# Side-chain replacements in a minibinder against UDP-N-acetylglucosamine pyrophosphorylase

The binder covers a surface of loops on UDP-N-acetylglucosamine pyrophosphorylase from Erysipelotrichaceae, where hydrophobic side chains lie among glycines and polar or charged residues. The 75-residue binder meets these loops with helices 1 and 3 and its N-terminal loop. All structures are predicted, and every outcome is computed from their interfaces rather than measured.

Target sequence: MRKQEGVFMDCTDQMLERKEAWVLKNENLLKQGVFVMDINNTYIDEDCTIGLGSTIYPNVWIEKGTVIGENVTILPNSFLSHATIENGVTIDSSKIVDSIVGENSVVGPMSHLRNHTHIKGDARIGNFVEMKNTNFGLGSKCAHLTYLGDSDVGEKVNFGCGVVTVNYDGKNKFRTVVGDGAFVGSNVNLIAPVTIGKNALLAAGSTINKDVEDGAMAIARPFQENKPEKGNEYKNK

Starting binder: SDDDDDLSDEDIEILMSAVEVVILSDDEEAIESAVEQIVSLAGSGSKKATNILKMLEDYTDNPKAIEIIESYLNS

Computed backbone of the complex, before any changes:
Amino acid sequence: MRKQEGVFMDCTDQMLERKEAWVLKNENLLKQGVFVMDINNTYIDEDCTIGLGSTIYPNVWIEKGTVIGENVTILPNSFLSHATIENGVTIDSSKIVDSIVGENSVVGPMSHLRNHTHIKGDARIGNFVEMKNTNFGLGSKCAHLTYLGDSDVGEKVNFGCGVVTVNYDGKNKFRTVVGDGAFVGSNVNLIAPVTIGKNALLAAGSTINKDVEDGAMAIARPFQENKPEKGNEYKNK
Amino acid sequence: SDDDDDLSDEDIEILMSAVEVVILSDDEEAIESAVEQIVSLAGSGSKKATNILKMLEDYTDNPKAIEIIESYLNS
């Protein structure tokens, strides 16, 4: 059945041939010193390259245009397409498309990098982080619940959780610039176009719609007011 | 050195929380404790924590917190 030249092949034959091709690729990678943990449950396109010492866990999809360096770890349930993954990177249960992940960076779990995102290296991108068309500088960290779209992030920037860039006004897309060493508090909204200076501190919960100069602290949130007993009016329902 | 700004995820969360205590709390002992946490991070080599202490020194009016910050910065 596998070699039925001149005969229509049904869907079973096509899928068995694809499976055989994946297994052969995985076997060749093992011979080359790449640790494919389960050759039957790993899906790597023929034109993809993977460097020595790398480890690929089960249910990983590595599609065409992807180049993976040495000593990379790709944990289960990751999807890579047209991606460049440099040496020493860890990818955990994440989707990376048309993007570059620089050396020794850690991505995931549940990250989404897309549309020409470039992680420069030594970076931390964590759970439920999405980056689109973003340059993310050396040593910068963004560990939780954040959308960075159309952004230029400098070196050693730290993000709290829940940061949102607002990069589209219904007509045009605008860029956000975050200078080296900035400290972006949790639940900060960055309204593009905006430039955050080097070593600036953005207080948690702030909505930032004006440039912040180097070394400045920006606070753009109301202060809390307690209204005694108002909650008691609610609880009687 | 450039390596002195490599904060762990947990240290970043500690720093984020301590900064907000200094900015928002009306509990003077909590402010002082938060400043000591930031000093500990700065003393372990964080340039970012050191820069934040300088900003907070200009922001807070807690005399003991200012003393803690100045003592660290002048050491």
């Amino acid at each position: 059945m596998r070699k039925q030249e001149g005969v229509f092949m049904d869907c079973t034959d096509q899928m068995l041939e694809r499976k055989e091709a994946w297994v052969l690729k995985n076997e060749n990678l093992l011979k080359q010193g790449v640790f494919v943990m389960d050759i039957n449950n790993t899906y790597i396109d023929e034109d993809c390259t993977i460097g020595l010492g790398s480890t690929i866990y089960p249910n990983v999809w590595i599609e065409k245009g992807t180049v993976i360096g040495e000593n990379v770890t790709i944990l289960p349930n990751s999807f890579l397409s047209h991606a460049t993954i440099e040496n020493g990177v860890t990818i955990d249960s994440s989707k990376i498309v048309d993007s570059i992940v620089g050396e020794n960076s850690v991505v995931g779990p549940m990250s989404h990098l897309r549309n020409h995102t470039h992680i420069k290296g030594d970076a931390r991108i964590g759970n439920f982080v999405e980056m689109k068309n973003t340059n993310f500088g050396l040593g910068s960290k963004c560990a939780h619940l954040t959308y960075l779209g159309d952004s230029d992030v400098g070196e050693k920037v730290n993000f709290g959780c829940g940061v949102v860039t607002v990069n589209y006004d219904g007509k045009n897309k605008f860029r956000t610039v975050v200078g080296d060493g900035a400290f972006v508090g949790s639940n900060v909204n960055l309204i593009a176009p905006v430039t955050i200076g080097k070593n600036a501190l953005l207080a948690a919960g702030s909505t930032i719609n004006k440039d912040v100069e180097d070394g400045a602290m920006a606070i753009a949130r109301p202060f809390q007011e307690n209204k005694p007993e108002k909650g008691n009016e609610y609880k009687n329902k | 050195s450039d390596d002195d700004d490599d904060l762990s995820d947990e240290d970043i969360e500690i720093l984020m929380s301590a900064v907000e205590v200094v900015i928002l709390s009306d509990d003077e002992e909590a402010i002082e404790s938060a400043v000591e946490q930031i000093v500990s991070l700065a003393g372990s080599g964080s340039k970012k924590a050191t820069n934040i202490l300088k900003m907070l020194e200009d922001y807070t009016d807690n005399p003991k917190a200012i003393e803690i910050i100045e003592s660290y910065l002048n050491s």

Each design replaces residues in the best design so far, initially the starting binder, and is compared with it.

## Leu7 to Gln

The Leu7 to Gln variant is predicted to bind the target far more weakly. Leu7, in the binder's N-terminal loop, forms a backbone hydrogen bond to target Lys141, and the variant has no reliable placement. Gln could make the same bond, so this contact does not explain the loss.

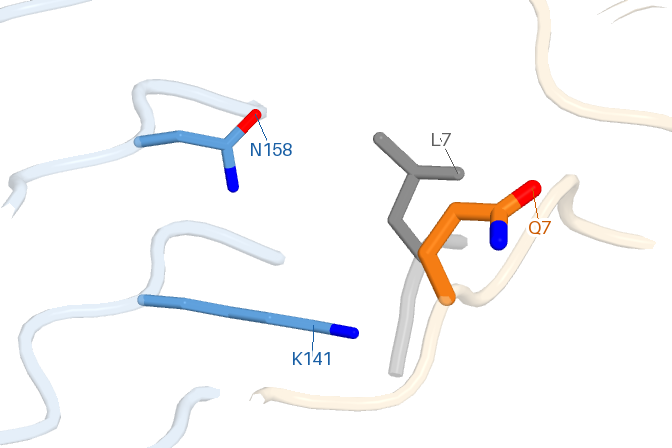
Binder Leu7 to Gln near target Lys141 and Asn158, with the old side chain gray, the new one orange and target residues blue. These views use one predicted model apiece and draw its polar contacts as dashes; the discussion ignores those that don't recur across predictions.

## Ile12 to Tyr, Ile23 to Leu and Ile52 to Leu

The binder with Ile12 to Tyr, Ile23 to Leu and Ile52 to Leu should bind much less avidly, according to the model. In helix 1, Ile12 lies against target Lys141 and Asn158, and Ile23 against target Met217. Ile52 in helix 3 meets target Phe183 and Leu201. The variant's position is uncertain; added bulk or altered branching may spoil the fit, but no single replacement can be blamed.

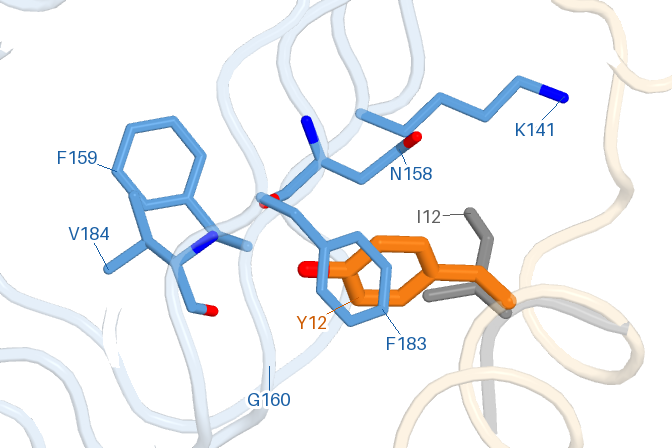
Binder Ile12 to Tyr, laid onto the earlier pose, near target Lys141, Asn158 and Phe183.

## Lys48 to Arg

Introduced into the best design so far, Lys48 to Arg produces a large predicted loss in binding. From helix 3, Lys48 hydrogen-bonds to target Asn158 and the Lys156 backbone, and rests against target Asn158, Gly181 and Phe183. With Arg, no dependable complex emerges. The charge is conserved, so the broader guanidinium group may be too large for this site.

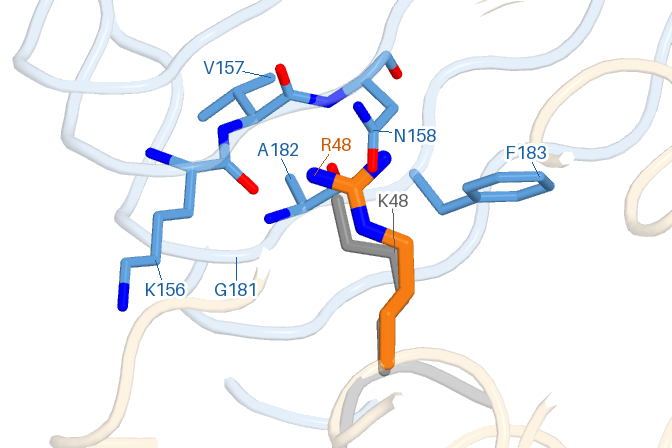
Binder Lys48 to Arg, laid onto the earlier pose, near target Lys156, Asn158, Gly181 and Phe183.

## Ile52 to Phe

The Ile52 to Phe form of the binder is expected to grip the target far less tightly. Ile52 packs against target Phe183 and Leu201, whereas the Phe variant cannot be placed with confidence. Both side chains are hydrophobic, which suggests that the rigid ring is too bulky here.

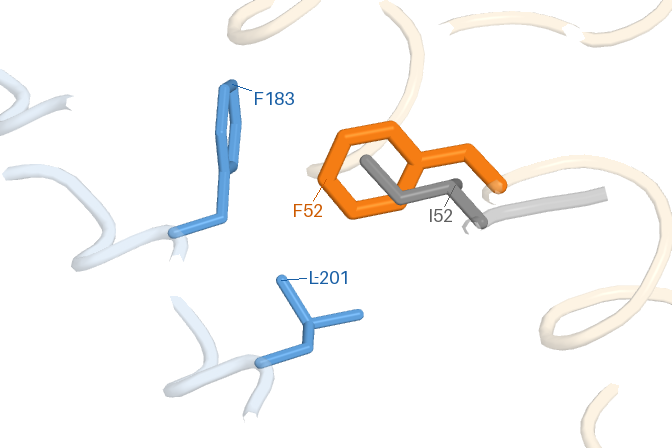
Binder Ile52 to Phe beside target Phe183 and Leu201.

## Asp9 to Ala

Replacing Asp9 with Ala strongly destabilizes the modelled complex. Asp9 in helix 1 forms a salt bridge with target Arg124, which a methyl group cannot do, and the variant's orientation is unresolved. The charge pair probably helps anchor this end of the helix.

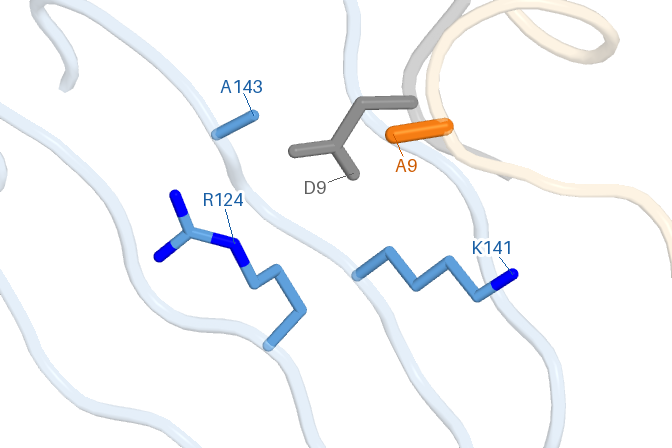
Binder Asp9 to Ala near target Arg124, Lys141 and Ala143.

## Asp6 to Glu, Glu20 to Tyr and Met55 to Leu

After Asp6 to Glu, Glu20 to Tyr and Met55 to Leu, the predicted affinity is much lower. The binder's loop residue Asp6 pairs with target Lys141, and its Met55 in helix 3 contacts target Leu201 and Gly215. Glu20 in helix 1 rests on target Ala204, hydrogen-bonds to its backbone and forms a salt bridge with target Arg221. The variant lacks a credible binding mode. Losing the charge at position 20 is a plausible cause, though it is not tested alone.

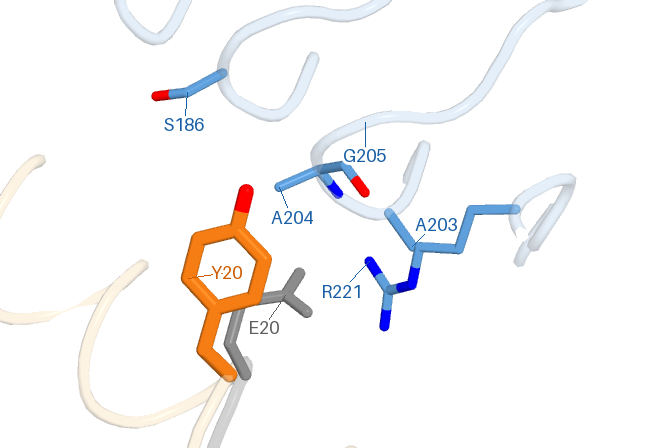
Binder Glu20 to Tyr, laid onto the earlier pose, near target Ser186, Ala204 and Arg221.

## Asp3 to Trp, Met16 to Tyr and Glu20 to Val

All told, the variant with Asp3 to Trp, Met16 to Tyr and Glu20 to Val is computed to bind far more weakly. The binder's loop residue Asp3 has no lasting target contact, while Met16 in helix 1 lies across target Phe159, Gly160 and Phe183 to Gly185. No trustworthy arrangement is found for the variant. Tyr may crowd this stretch, and Val cannot pair with target Arg221, but the effects are inseparable.

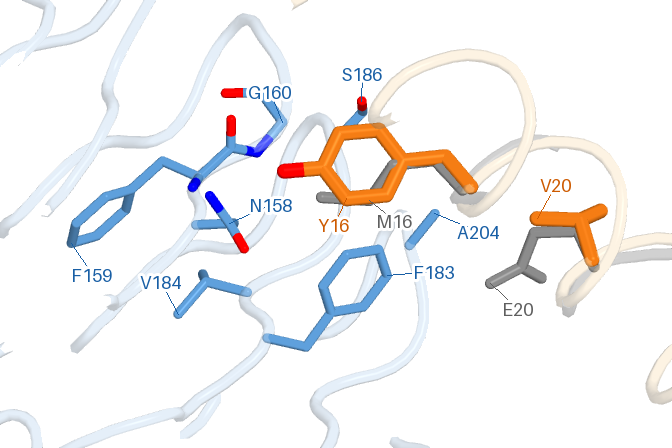
Binder Met16 to Tyr and Glu20 to Val, laid onto the earlier pose, near target Phe159, Phe183 and Ala204.

## Leu24 to Glu

The binder with Leu24 to Glu is predicted to bind more avidly than the best design so far. Leu24 in helix 1 contacts target Phe223; Glu24 instead lies against target Arg221 and forms a salt bridge with it. Complementing this positive charge appears to be worth more than the hydrophobic contact given up. Glu24 is carried forward.

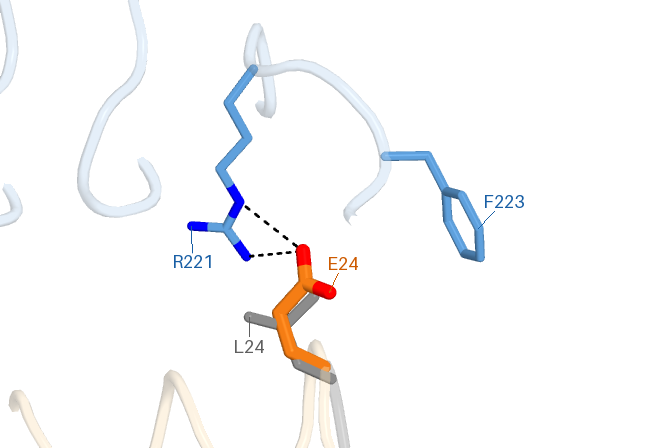
Binder Leu24 to Glu beside target Arg221 and Phe223.

## Glu13 to Arg

Introducing Glu13 to Arg produces essentially no net change in predicted binding. Glu13 in helix 1 hydrogen-bonds to target His144, which Arg13 only grazes. Tolerance of a charge reversal suggests that this bond contributes little. The binder keeps Glu13.

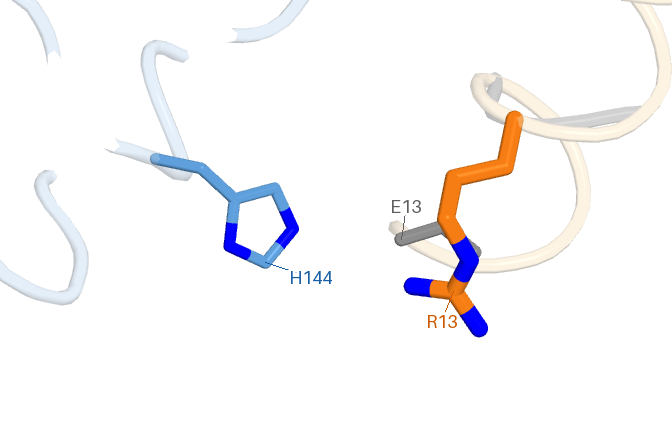
Binder Glu13 to Arg beside target His144.

## Ile23 to Val

The Ile23 to Val form grips the target less tightly in the prediction. Ile23 packs against target Met217, while Val23, one carbon smaller, only brushes target Met217, Ile219 and Arg221. The extra reach of Ile seems necessary for close packing, and Ile23 stays.

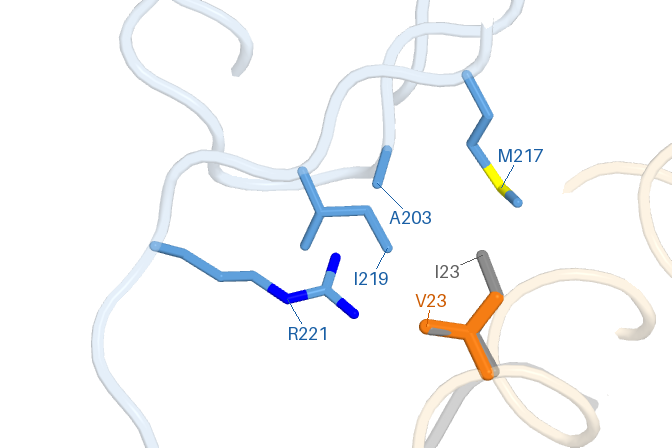
Binder Ile23 to Val near target Met217, Ile219 and Arg221.

## Leu56 to Glu

Replacing Leu56 with Glu is predicted to destabilize the complex severely. Leu56 in helix 3 has only marginal contact with target Met217, yet the variant has no well-defined position on the target. So light a contact hardly explains the result. A charge here may disturb the hydrophobic surroundings or the binder's own fold.

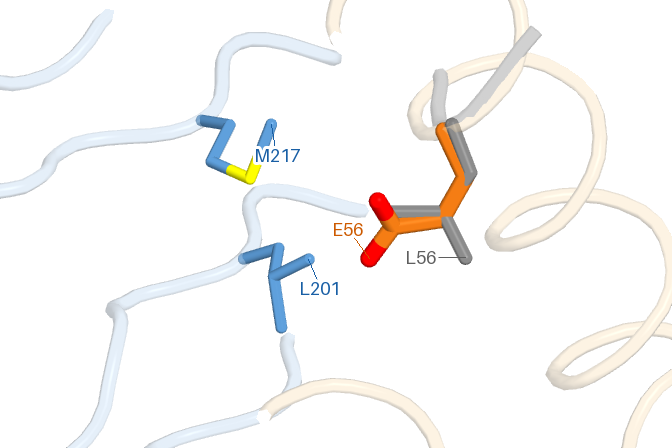
Binder Leu56 to Glu near target Leu201 and Met217.

## Leu15 to Trp

After Leu15 to Trp, the computed affinity is far lower. Leu15 in helix 1 rests on target Phe183, but Trp15 makes no consistent target contact. Binder Lys48 also loses its packing against target Gly181 and Phe183. The indole ring probably does not fit and displaces its neighbours.

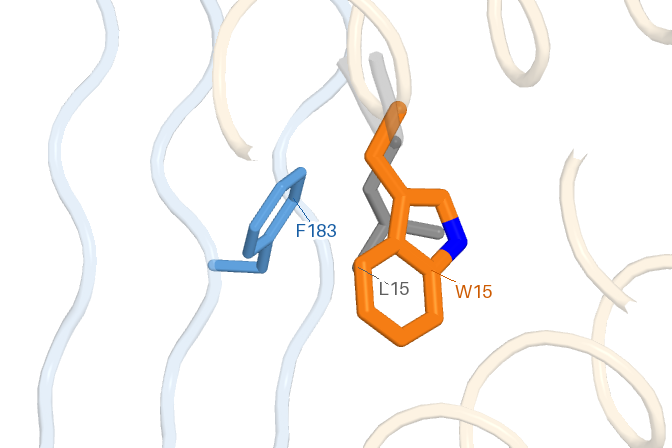
Binder Leu15 to Trp beside target Phe183.

## Leu15 to Phe, Glu20 to Arg and Lys48 to Arg

The variant with Leu15 to Phe, Glu20 to Arg and Lys48 to Arg is predicted to bind much more weakly. Its placement is too uncertain to assign contacts. Phe15 adds bulk where Leu meets target Phe183, and Arg20 puts a like charge where Glu pairs with target Arg221. Arg48 already causes a large predicted loss alone, so little can be concluded about the other replacements.

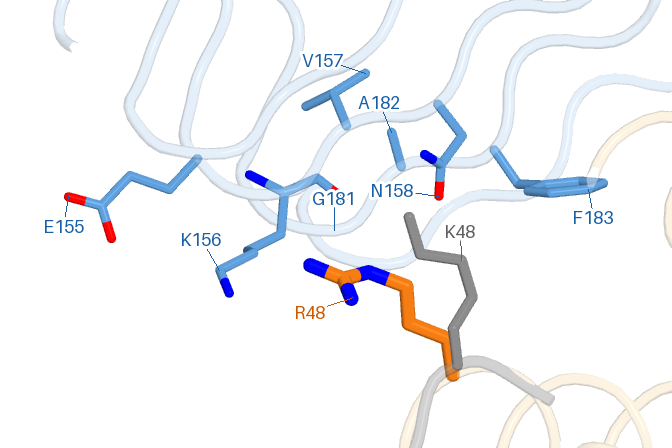
Binder Lys48 to Arg, laid onto the earlier pose, near target Lys156, Asn158 and Phe183.

## Lys48 to Gln

The binder with Lys48 to Gln should bind more avidly, by prediction, than the best design so far. Like Lys, Gln48 hydrogen-bonds to target Asn158 and packs against target Asn158 and Phe183. Its backbone partners on the target, however, shift from Lys156 to Gly181 and Ala182. A compact, neutral amide that both donates and accepts hydrogen bonds seems to suit this site better than Lys or Arg.

Elsewhere, binder Asp6 switches its salt bridge from target Lys141 to Lys156, which also gains a backbone hydrogen bond with binder Asp4. Binder Val19 reaches target Phe183, and binder Met55 leaves target Gly215. Gln48 is carried forward.

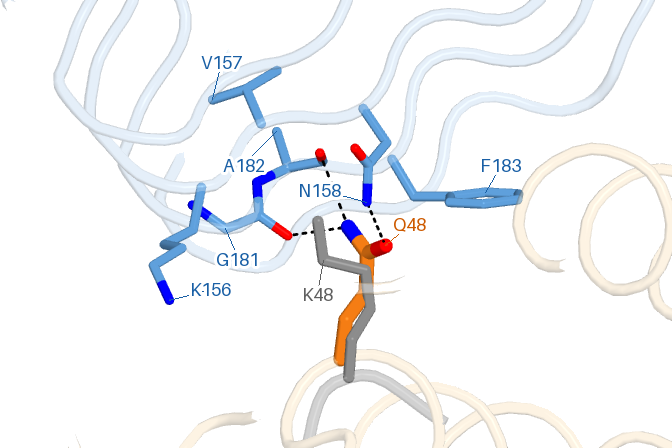
Binder Lys48 to Gln near target Asn158, Gly181, Ala182 and Phe183.

## Leu15 to Ile

Introduced into the best design so far, Leu15 to Ile produces a loss in predicted binding. Both side chains pack against target Phe183, so that contact offers no explanation. Binder Asp4, Glu13 and Val19 lose their contacts with target Lys156, His144 and Phe183, respectively, while binder Leu7, Ile23 and Gln48 gain contacts with target Phe183, Ile219 and Lys156. The different branching may shift helix 1 unfavorably. This design is not adopted.

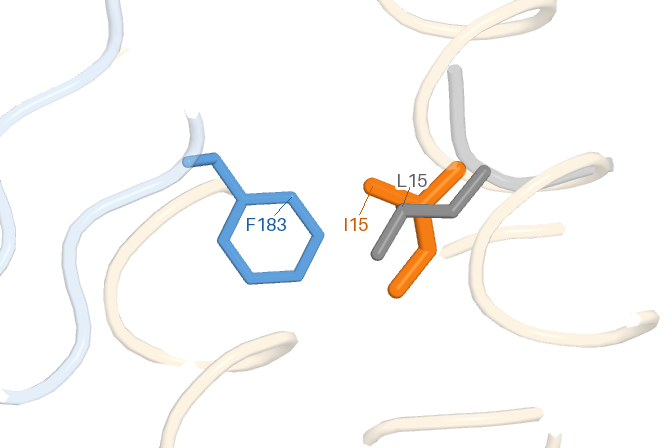
Binder Leu15 to Ile beside target Phe183.

## Asp5 to Tyr, Leu15 to Ile and Met16 to Gln

The form with Asp5 to Tyr, Leu15 to Ile and Met16 to Gln is expected to grip the target more tightly. Neither residue at binder loop position 5 holds a target contact, and Ile15 keeps target Phe183. Where Met16 lies against target Phe159, Gly160 and Phe183, Gln16 meets target Phe183, Gly185 and Ser186 and hydrogen-bonds to the Ser186 backbone.

Binder Asp6 regains target Lys141, and binder Ile12 and Ile23 reach target Phe183 and Ile219, respectively. Binder Asp4, Val19 and Ile52 lose target Lys156, Phe183 and Leu201, in that order. Since Ile15 alone is unfavorable, the gain presumably involves the other replacements. The new hydrogen bond is a plausible contributor, but Gln16 is not tested separately. All three are carried forward.

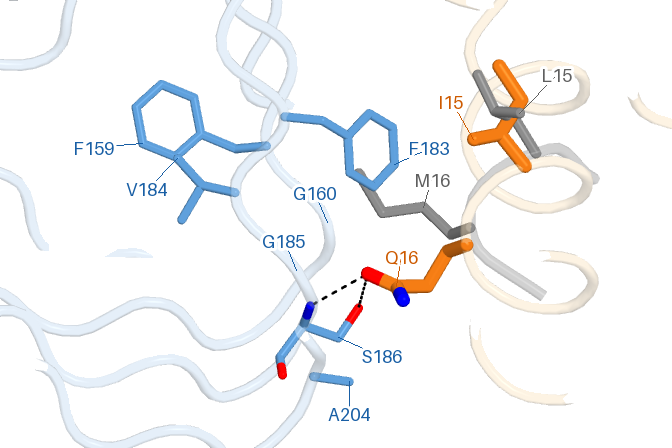
Binder Met16 to Gln and Leu15 to Ile near target Phe159, Phe183, Gly185 and Ser186.

## The resulting binder

The best design overall combines Asp5 to Tyr, Leu15 to Ile, Met16 to Gln, Leu24 to Glu and Lys48 to Gln. It is predicted to bind far more strongly than the starting binder, and its interface is modelled with confidence.

Final binder: SDDDYDLSDEDIEIIQSAVEVVIESDDEEAIESAVEQIVSLAGSGSKQATNILKMLEDYTDNPKAIEIIESYLNS

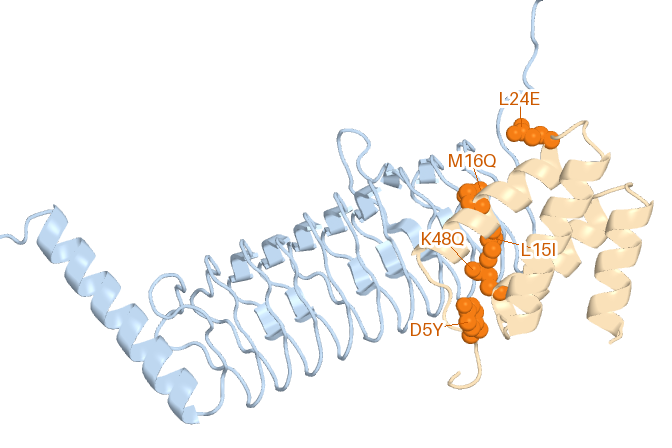
The whole final complex, with the target pale blue, the binder pale orange and side chains that differ from the start as orange spheres.

## What the target wants from a binder

The predictions favor moderately sized aliphatic side chains around target Phe183, supplied by binder positions 12, 15 and 52. Binder Val19 and Met55 cover target Leu201, while Ile23 and Tyr59 cover target Met217 and Ile219.

Beside this hydrophobic patch, they favor amides that hydrogen-bond to the target's loops. Binder Gln48, which engages target Asn158, Gly181 and Ala182, has the most direct support. Binder Gln16 at target Ser186 is supported only in combination, and the bond from binder Asn51 to target Asn199 is untested.

At the edges, acidic binder residues meet target cations: Asp9 at Arg124, Asp6 at Lys141, and Glu20 and Glu24 at Arg221. Single replacements support Asp9 and Glu24, whereas position 13 tolerates a charge reversal.

In the binder, the predictions favor keeping Leu7 and Leu56 despite their limited target contacts, and avoiding Trp at 15, Phe at 52, Arg at 48, Val at 23 and loss of the acid at 9.